# A nanobody at the surface of a pyridoxamine 5'-phosphate oxidase family protein

The target is a pyridoxamine 5'-phosphate oxidase family protein.

Target sequence: MQGYHMRRSDKEITEPEELVKPLLEADYITLALCSDNRPYIATLSHGYDAANNCLYFHSASEGKKMEYLRSNPEVWGQALIDGGYQHGSCDHLYHTTQFNGIVTFIEDHAEKRHALKLMINKLDDNPEEIIKSQLQLSSVAKITIGKITLQEISGKKADKVIISL

Starting nanobody, numbered sequentially along its chain: QVQLQESGGGLVQPGGSLRLSCSASGSISSDYYMGWYRQALGKQRELVANIGSEGDAYYIDSVKGRFTISRDNAKNMVYLQMNSLKPEDTAVYFCNAAEDPLSSLFGGIEYWGQGTQVTVSS

All structures and binding effects described here are computed, and only experiments could confirm them.

## The CDR1 edge

Round 1 makes the substitution D31E, and predicted affinity is essentially unchanged. The backbone of binder Asp31 hydrogen-bonds to target Lys142, whereas the longer glutamate only grazes that lysine. The bond appears to contribute little, and the starting sequence remains the working design.

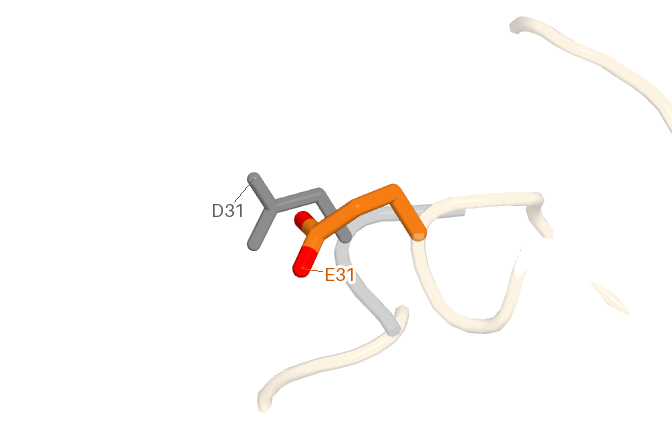
D31E is shown with the old side chain gray and the new one orange; target residues, blue in other close-ups, are too distant to be drawn. Here and below, any dashes link polar atoms that lie close in one sampled model; the description keeps to bonds found in a majority of the models.

## CDR3 and the target's helices

In round 2, F106Y is disfavored by the calculation. Binder Phe106 rests against target Ser45, His58, Met119, Ile120 and Leu123, a largely nonpolar patch. Burying a hydroxyl there may cost hydrogen bonds to water, but the variant cannot be placed reliably enough to tell.

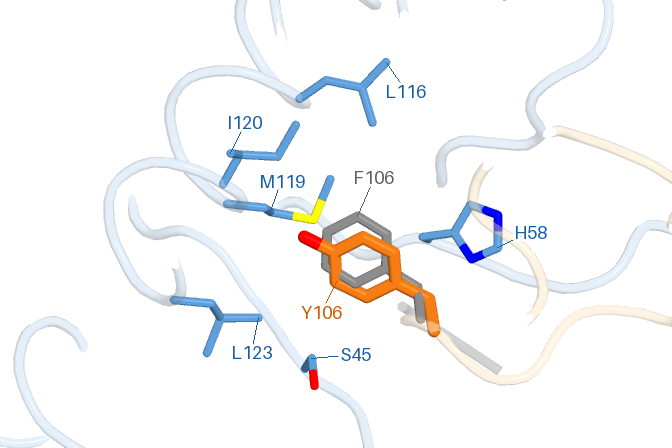
F106Y is shown with target Ser45, His58, Leu116, Met119, Ile120 and Leu123.

Round 3 introduces L102F/F106L, and predicted affinity rises. Binder Leu102 touches target Gln134 and Ile143; phenylalanine keeps these partners and also reaches Leu116, Ile120, Ile131 and Leu135. The smaller binder Leu106 holds on to target His58, Met119 and Ile120 while giving up Ser45 and Leu123.

Elsewhere, binder Tyr33 gains contact with target Leu137 and Ser138, binder Pro101 leaves target Ser139, and binder Asp61 no longer lies near the like charge of target Glu129. Fuller hydrophobic burial at position 102 is a plausible source of the gain, although this round cannot separate the substitutions. Both enter the working design.

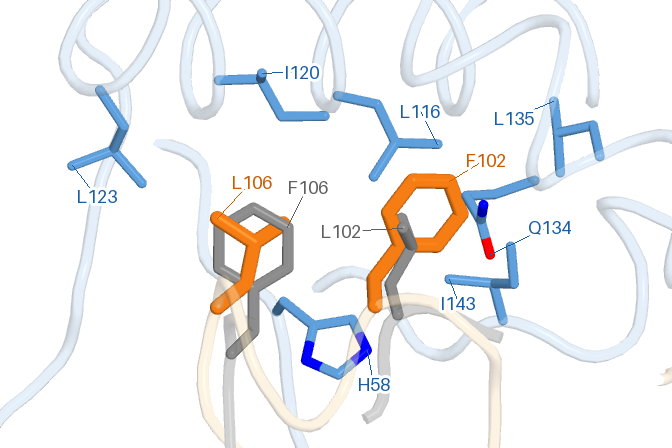
L102F/F106L is shown with target His58, Leu116, Ile120, Leu123, Gln134, Leu135 and Ile143.

## CDR1 beside target Leu137

With Y33I in round 4, computed binding goes up. Binder Tyr33 lies against target Leu137 and Ser138 and hydrogen-bonds to the serine, while isoleucine keeps only the leucine contact. A compact aliphatic group may suit that leucine better, and a hydrogen bond that competes with water can be worth little. Ile33 joins the working design.

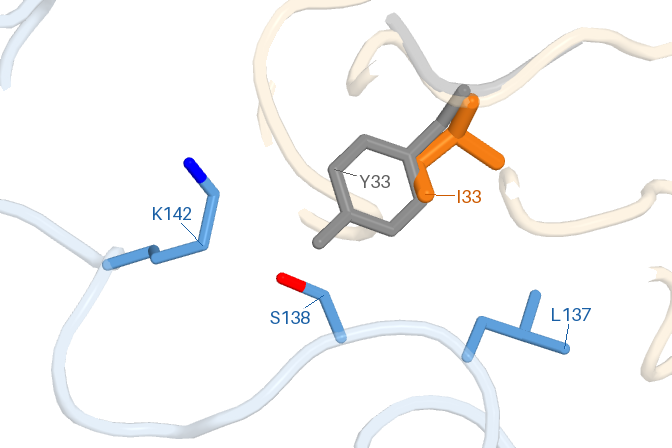
Y33I is shown with target Leu137, Ser138 and Lys142.

## Along CDR3 and CDR2

Round 5 tests G108T, which is predicted to weaken binding. Binder Gly108 only brushes target His58 and Ala60. Threonine meets His58 and Ser59 and hydrogen-bonds to the histidine, and binder Glu99 gains contact with target Ala60. However, the backbone of binder Gly107 loses its own bond to His58, suggesting that glycine permits a loop shape worth more than the added contacts.

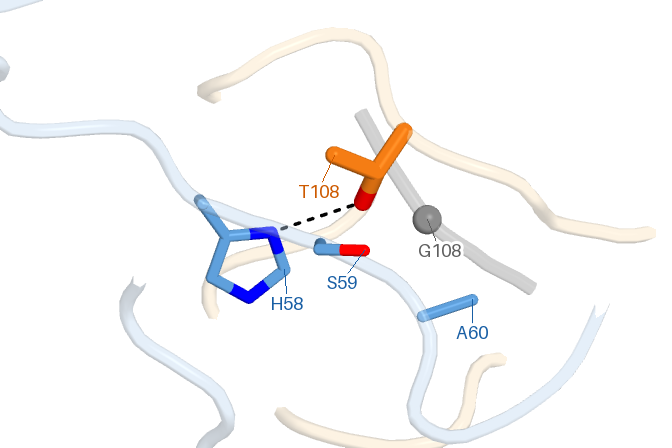
G108T is shown with target His58, Ser59 and Ala60.

Round 6 combines D56H/F102K, and predicted affinity falls steeply. Binder Asp56 scarcely reaches target Gln136 and Leu137, whereas binder Phe102 is surrounded by mostly nonpolar side chains. No dependable bound arrangement emerges. Placing a charge in that hydrophobic pocket is the likelier cause, but the histidine may contribute.

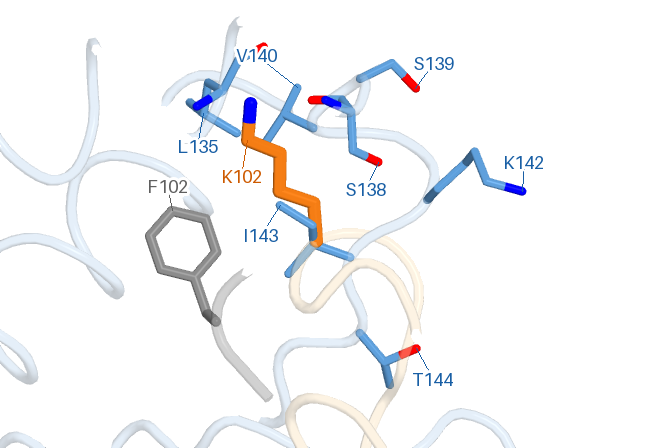
F102K, with the variant overlaid on the earlier pose, is shown near target Leu135, Ser138, Lys142 and Ile143.

The pair P101L/L105P in round 7 is strongly disfavored by the calculation. Binder Pro101 sits against target Gln134 and Ser138, and binder Leu105 covers target Ile120 and Leu123. The variant's placement is uncertain. Because proline restricts the backbone, removing one and adding another could reshape CDR3 as well as strip away nonpolar contact.

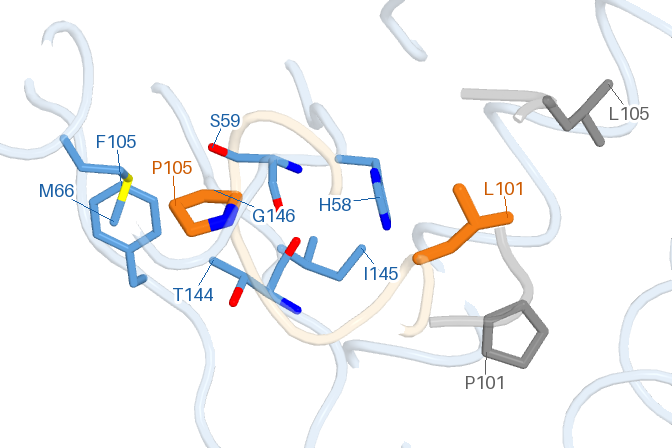
P101L/L105P, overlaid on the earlier pose, is shown near target His58, Ser59, Met66 and Thr144.

In round 8, F102T/G108D is expected to reduce affinity greatly. The model finds no convincing fit, so any explanation is tentative. Threonine is too small to fill the space of binder Phe102, and aspartate puts bulk and charge where binder Gly108 skirts target His58 and Ala60. Either or both could be responsible.

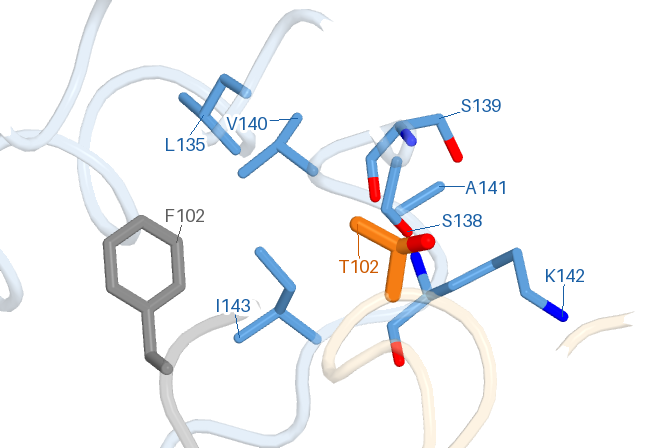
F102T, with the variant overlaid on the earlier pose, is shown near target Leu135, Ser138, Val140 and Ile143.

Round 9 makes Y58T in CDR2, and computed binding goes down. Binder Tyr58 leans on target Ser133, while threonine touches target Gln136 and Leu137 instead. These new contacts apparently do not replace what the broad ring provides, and the working design keeps its tyrosine.

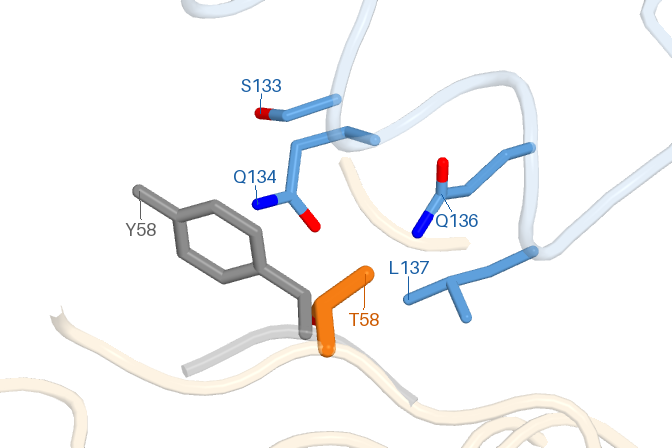
Y58T is shown with target Ser133, Gln134, Gln136 and Leu137.

With L106M in round 10, predicted affinity falls sharply. Methionine retains the contacts of binder Leu106 with target His58, Met119 and Ile120 and adds Ser45, while binder Phe102 loses target Ile131. A flexible, unbranched chain may be costlier to fix in place or may disturb the nearby ring, but the contacts do not explain so large a loss.

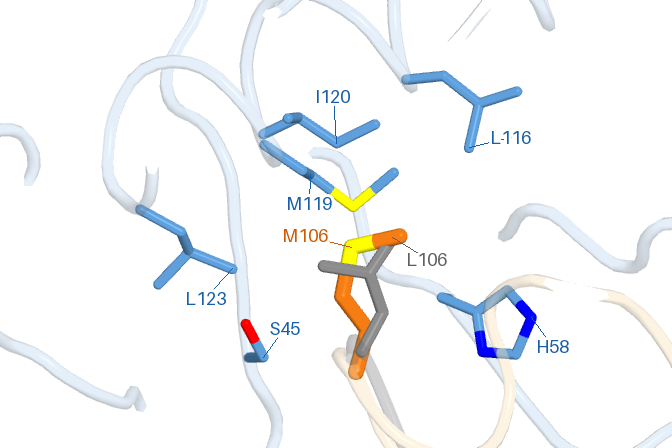
L106M is shown with target Ser45, His58, Leu116, Met119, Ile120 and Leu123.

Round 11 introduces Y58R, which is expected to reduce affinity. Like the binder's tyrosine, arginine touches target Ser133, and it also reaches Leu137 and hydrogen-bonds to Ser133 and Gln134. The backbone of binder Pro101 gains a bond to target Gln134, but binder Asn50 loses both its bond to that glutamine and its contact with target Leu137. The new interactions seem to displace existing ones and, as with threonine, fail to make up for the ring.

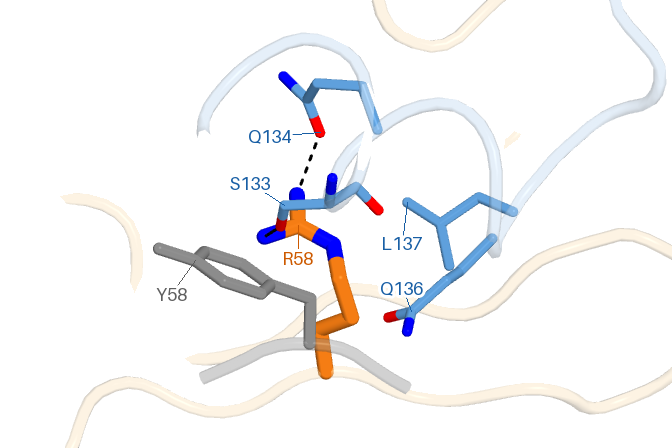
Y58R is shown with target Ser133, Gln134, Gln136 and Leu137.

## CDR3 between the helices and the target's Ser61 loop

In round 12, F102M sends computed binding far down. Methionine keeps target Leu116 and Gln134 and picks up His58, but loses Ile120, Ile131, Leu135 and Ile143. Binder Pro101 trades target Ser138 for Ile143, and binder Asn50 loses its bond to target Gln134. A new bond from binder Ser53 to target Lys142 does not compensate. The pocket appears to need breadth and shape as well as hydrophobicity.

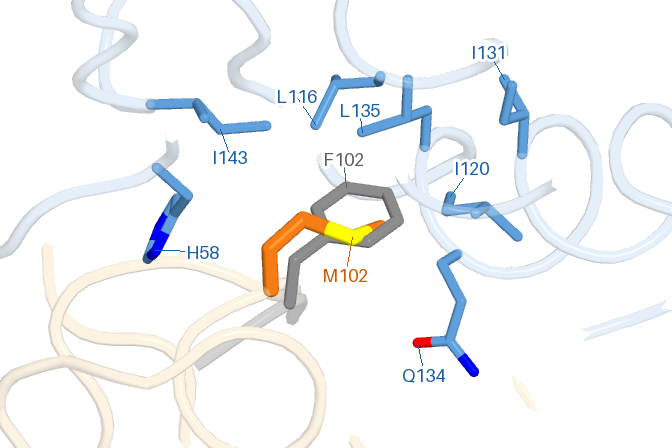
F102M is shown with target His58, Leu116, Ile120, Ile131, Gln134, Leu135 and Ile143.

Round 13 pairs E99H/P101T and is predicted to weaken binding severely. In the working design, binder Glu99 hydrogen-bonds to the backbone and side chain of target Ser61, and binder Pro101 meets target Gln134 and Ser138. The variant has no trustworthy bound model. Losing the carboxylate, the proline's rigidity or both could account for the drop.

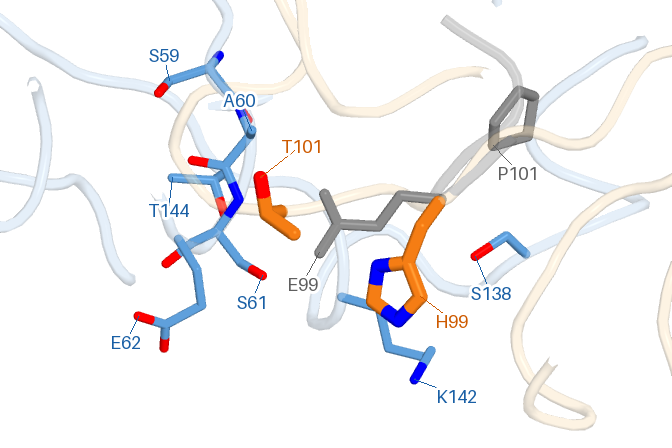
E99H/P101T, overlaid on the earlier pose, is shown near target Ala60, Ser61, Glu62 and Ser138.

The substitution in round 14 is L105T, which the calculation heavily disfavors. Binder Leu105 spans target Ile120 and Leu123, whereas the shorter, more polar threonine hardly reaches Leu123. Binder Pro101 shifts from target Ser138 to Leu137 and Ile143, and binder Asp56 gains a bond to the Ser138 backbone. The lost hydrophobic cover probably outweighs these adjustments.

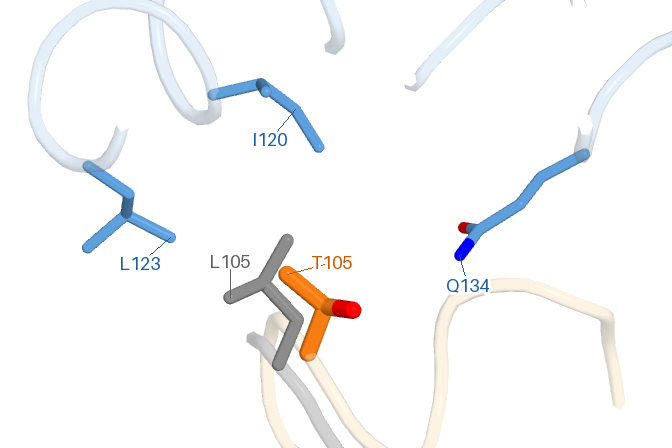
L105T is shown with target Ile120, Leu123 and Gln134.

Round 15 makes F102H, and predicted affinity falls a long way. Histidine retains a flat ring but is smaller and more polar than binder Phe102. The target's leucines and isoleucines offer its nitrogens no side-chain partners, which may explain the result, though the variant's own contacts cannot be assigned with confidence.

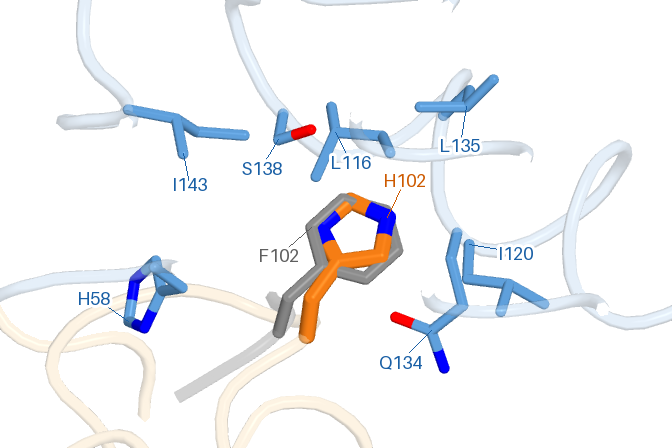
F102H is shown with target His58, Leu116, Ile120, Gln134, Leu135, Ser138 and Ile143.

With E99N in round 16, computed binding goes down. Binder Glu99 lies against target Ser61 and hydrogen-bonds to it, while asparagine makes only glancing contact with Ala60 and Ser61. The shorter, neutral side chain seems unable to bridge the gap to this loop.

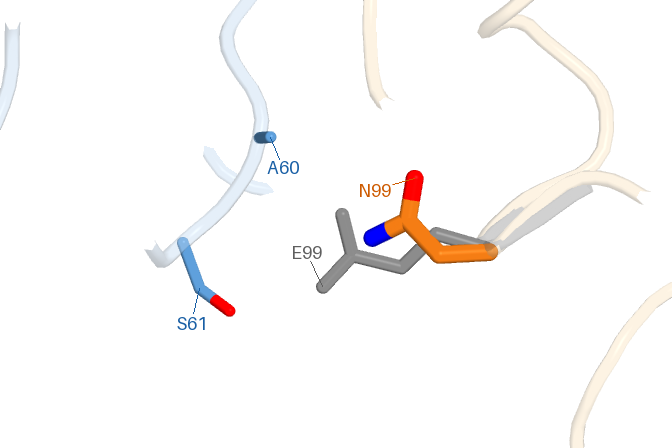
E99N is shown with target Ala60 and Ser61.

Round 17 tests P101T/F102V, which is expected to reduce affinity substantially. In place of the proline's contacts with target Gln134 and Ser138, binder Thr101 meets Gln134 and Leu137 and bonds to the Gln134 backbone. Binder Val102 touches target His58, Leu116 and Ile143 but misses Ile120, Ile131, Gln134 and Leu135. Binder Ile33 also leaves target Leu137, and binder Asn50 loses its bond to target Gln134. An underfilled pocket would agree with the methionine result, although neither substitution is isolated here.

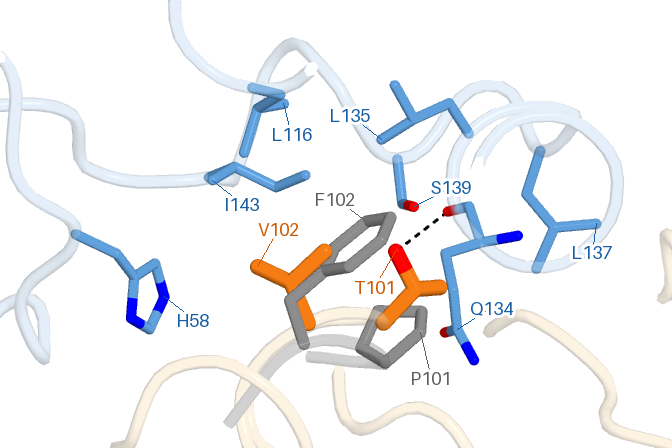
P101T/F102V is shown with target His58, Leu116, Gln134, Leu135, Leu137, Ser139 and Ile143.

## The interface as a whole

The best design is the working design from round 4, carrying Y33I/L102F/F106L. Its predicted binding is far better than that of the starting nanobody, and its interface is modelled with moderate confidence.

Final sequence: QVQLQESGGGLVQPGGSLRLSCSASGSISSDYIMGWYRQALGKQRELVANIGSEGDAYYIDSVKGRFTISRDNAKNMVYLQMNSLKPEDTAVYFCNAAEDPFSSLLGGIEYWGQGTQVTVSS

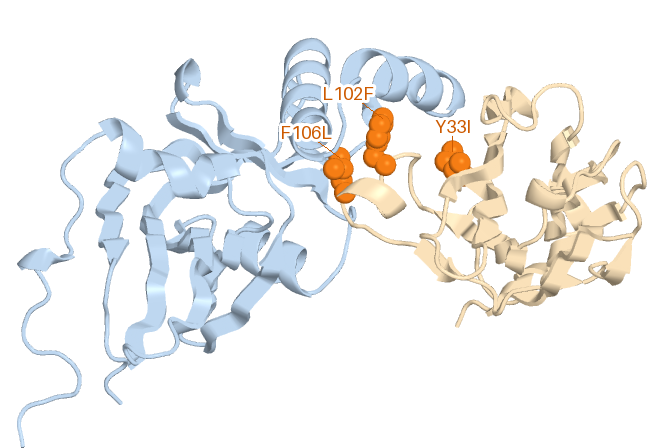
The final complex is shown with the target pale blue, the binder pale orange and the side chains of Y33I/L102F/F106L as orange spheres.

Against this target, the predictions favor a hydrophobic CDR3 fitted closely to the helices. They prefer phenylalanine at binder position 102, among target Leu116, Ile120, Ile131, Leu135 and Ile143. They also prefer leucines at binder positions 105 and 106, which together cover target His58, Met119, Ile120 and Leu123.

Around this core, the favored binder has a glutamate at 99 long enough to reach target Ser61, and a glycine at 108 that appears to preserve the neighboring backbone bond to target His58. An aliphatic Ile33 lies on target Leu137, and an aromatic Tyr58 on target Ser133. The model also includes a salt bridge from binder Asp31 to target Lys142, and hydrogen bonds from binder Asn50 and Asp100, neither of them varied, to target Gln134 and His58 respectively. Binder Pro101 seems worth keeping, although it is replaced only alongside other substitutions.

The calculations disfavor smaller, polar or flexible replacements for binder Phe102, threonine at 105, and tyrosine or methionine at 106. They also disfavor new hydrogen bonds at the rim that come at the expense of those already in place.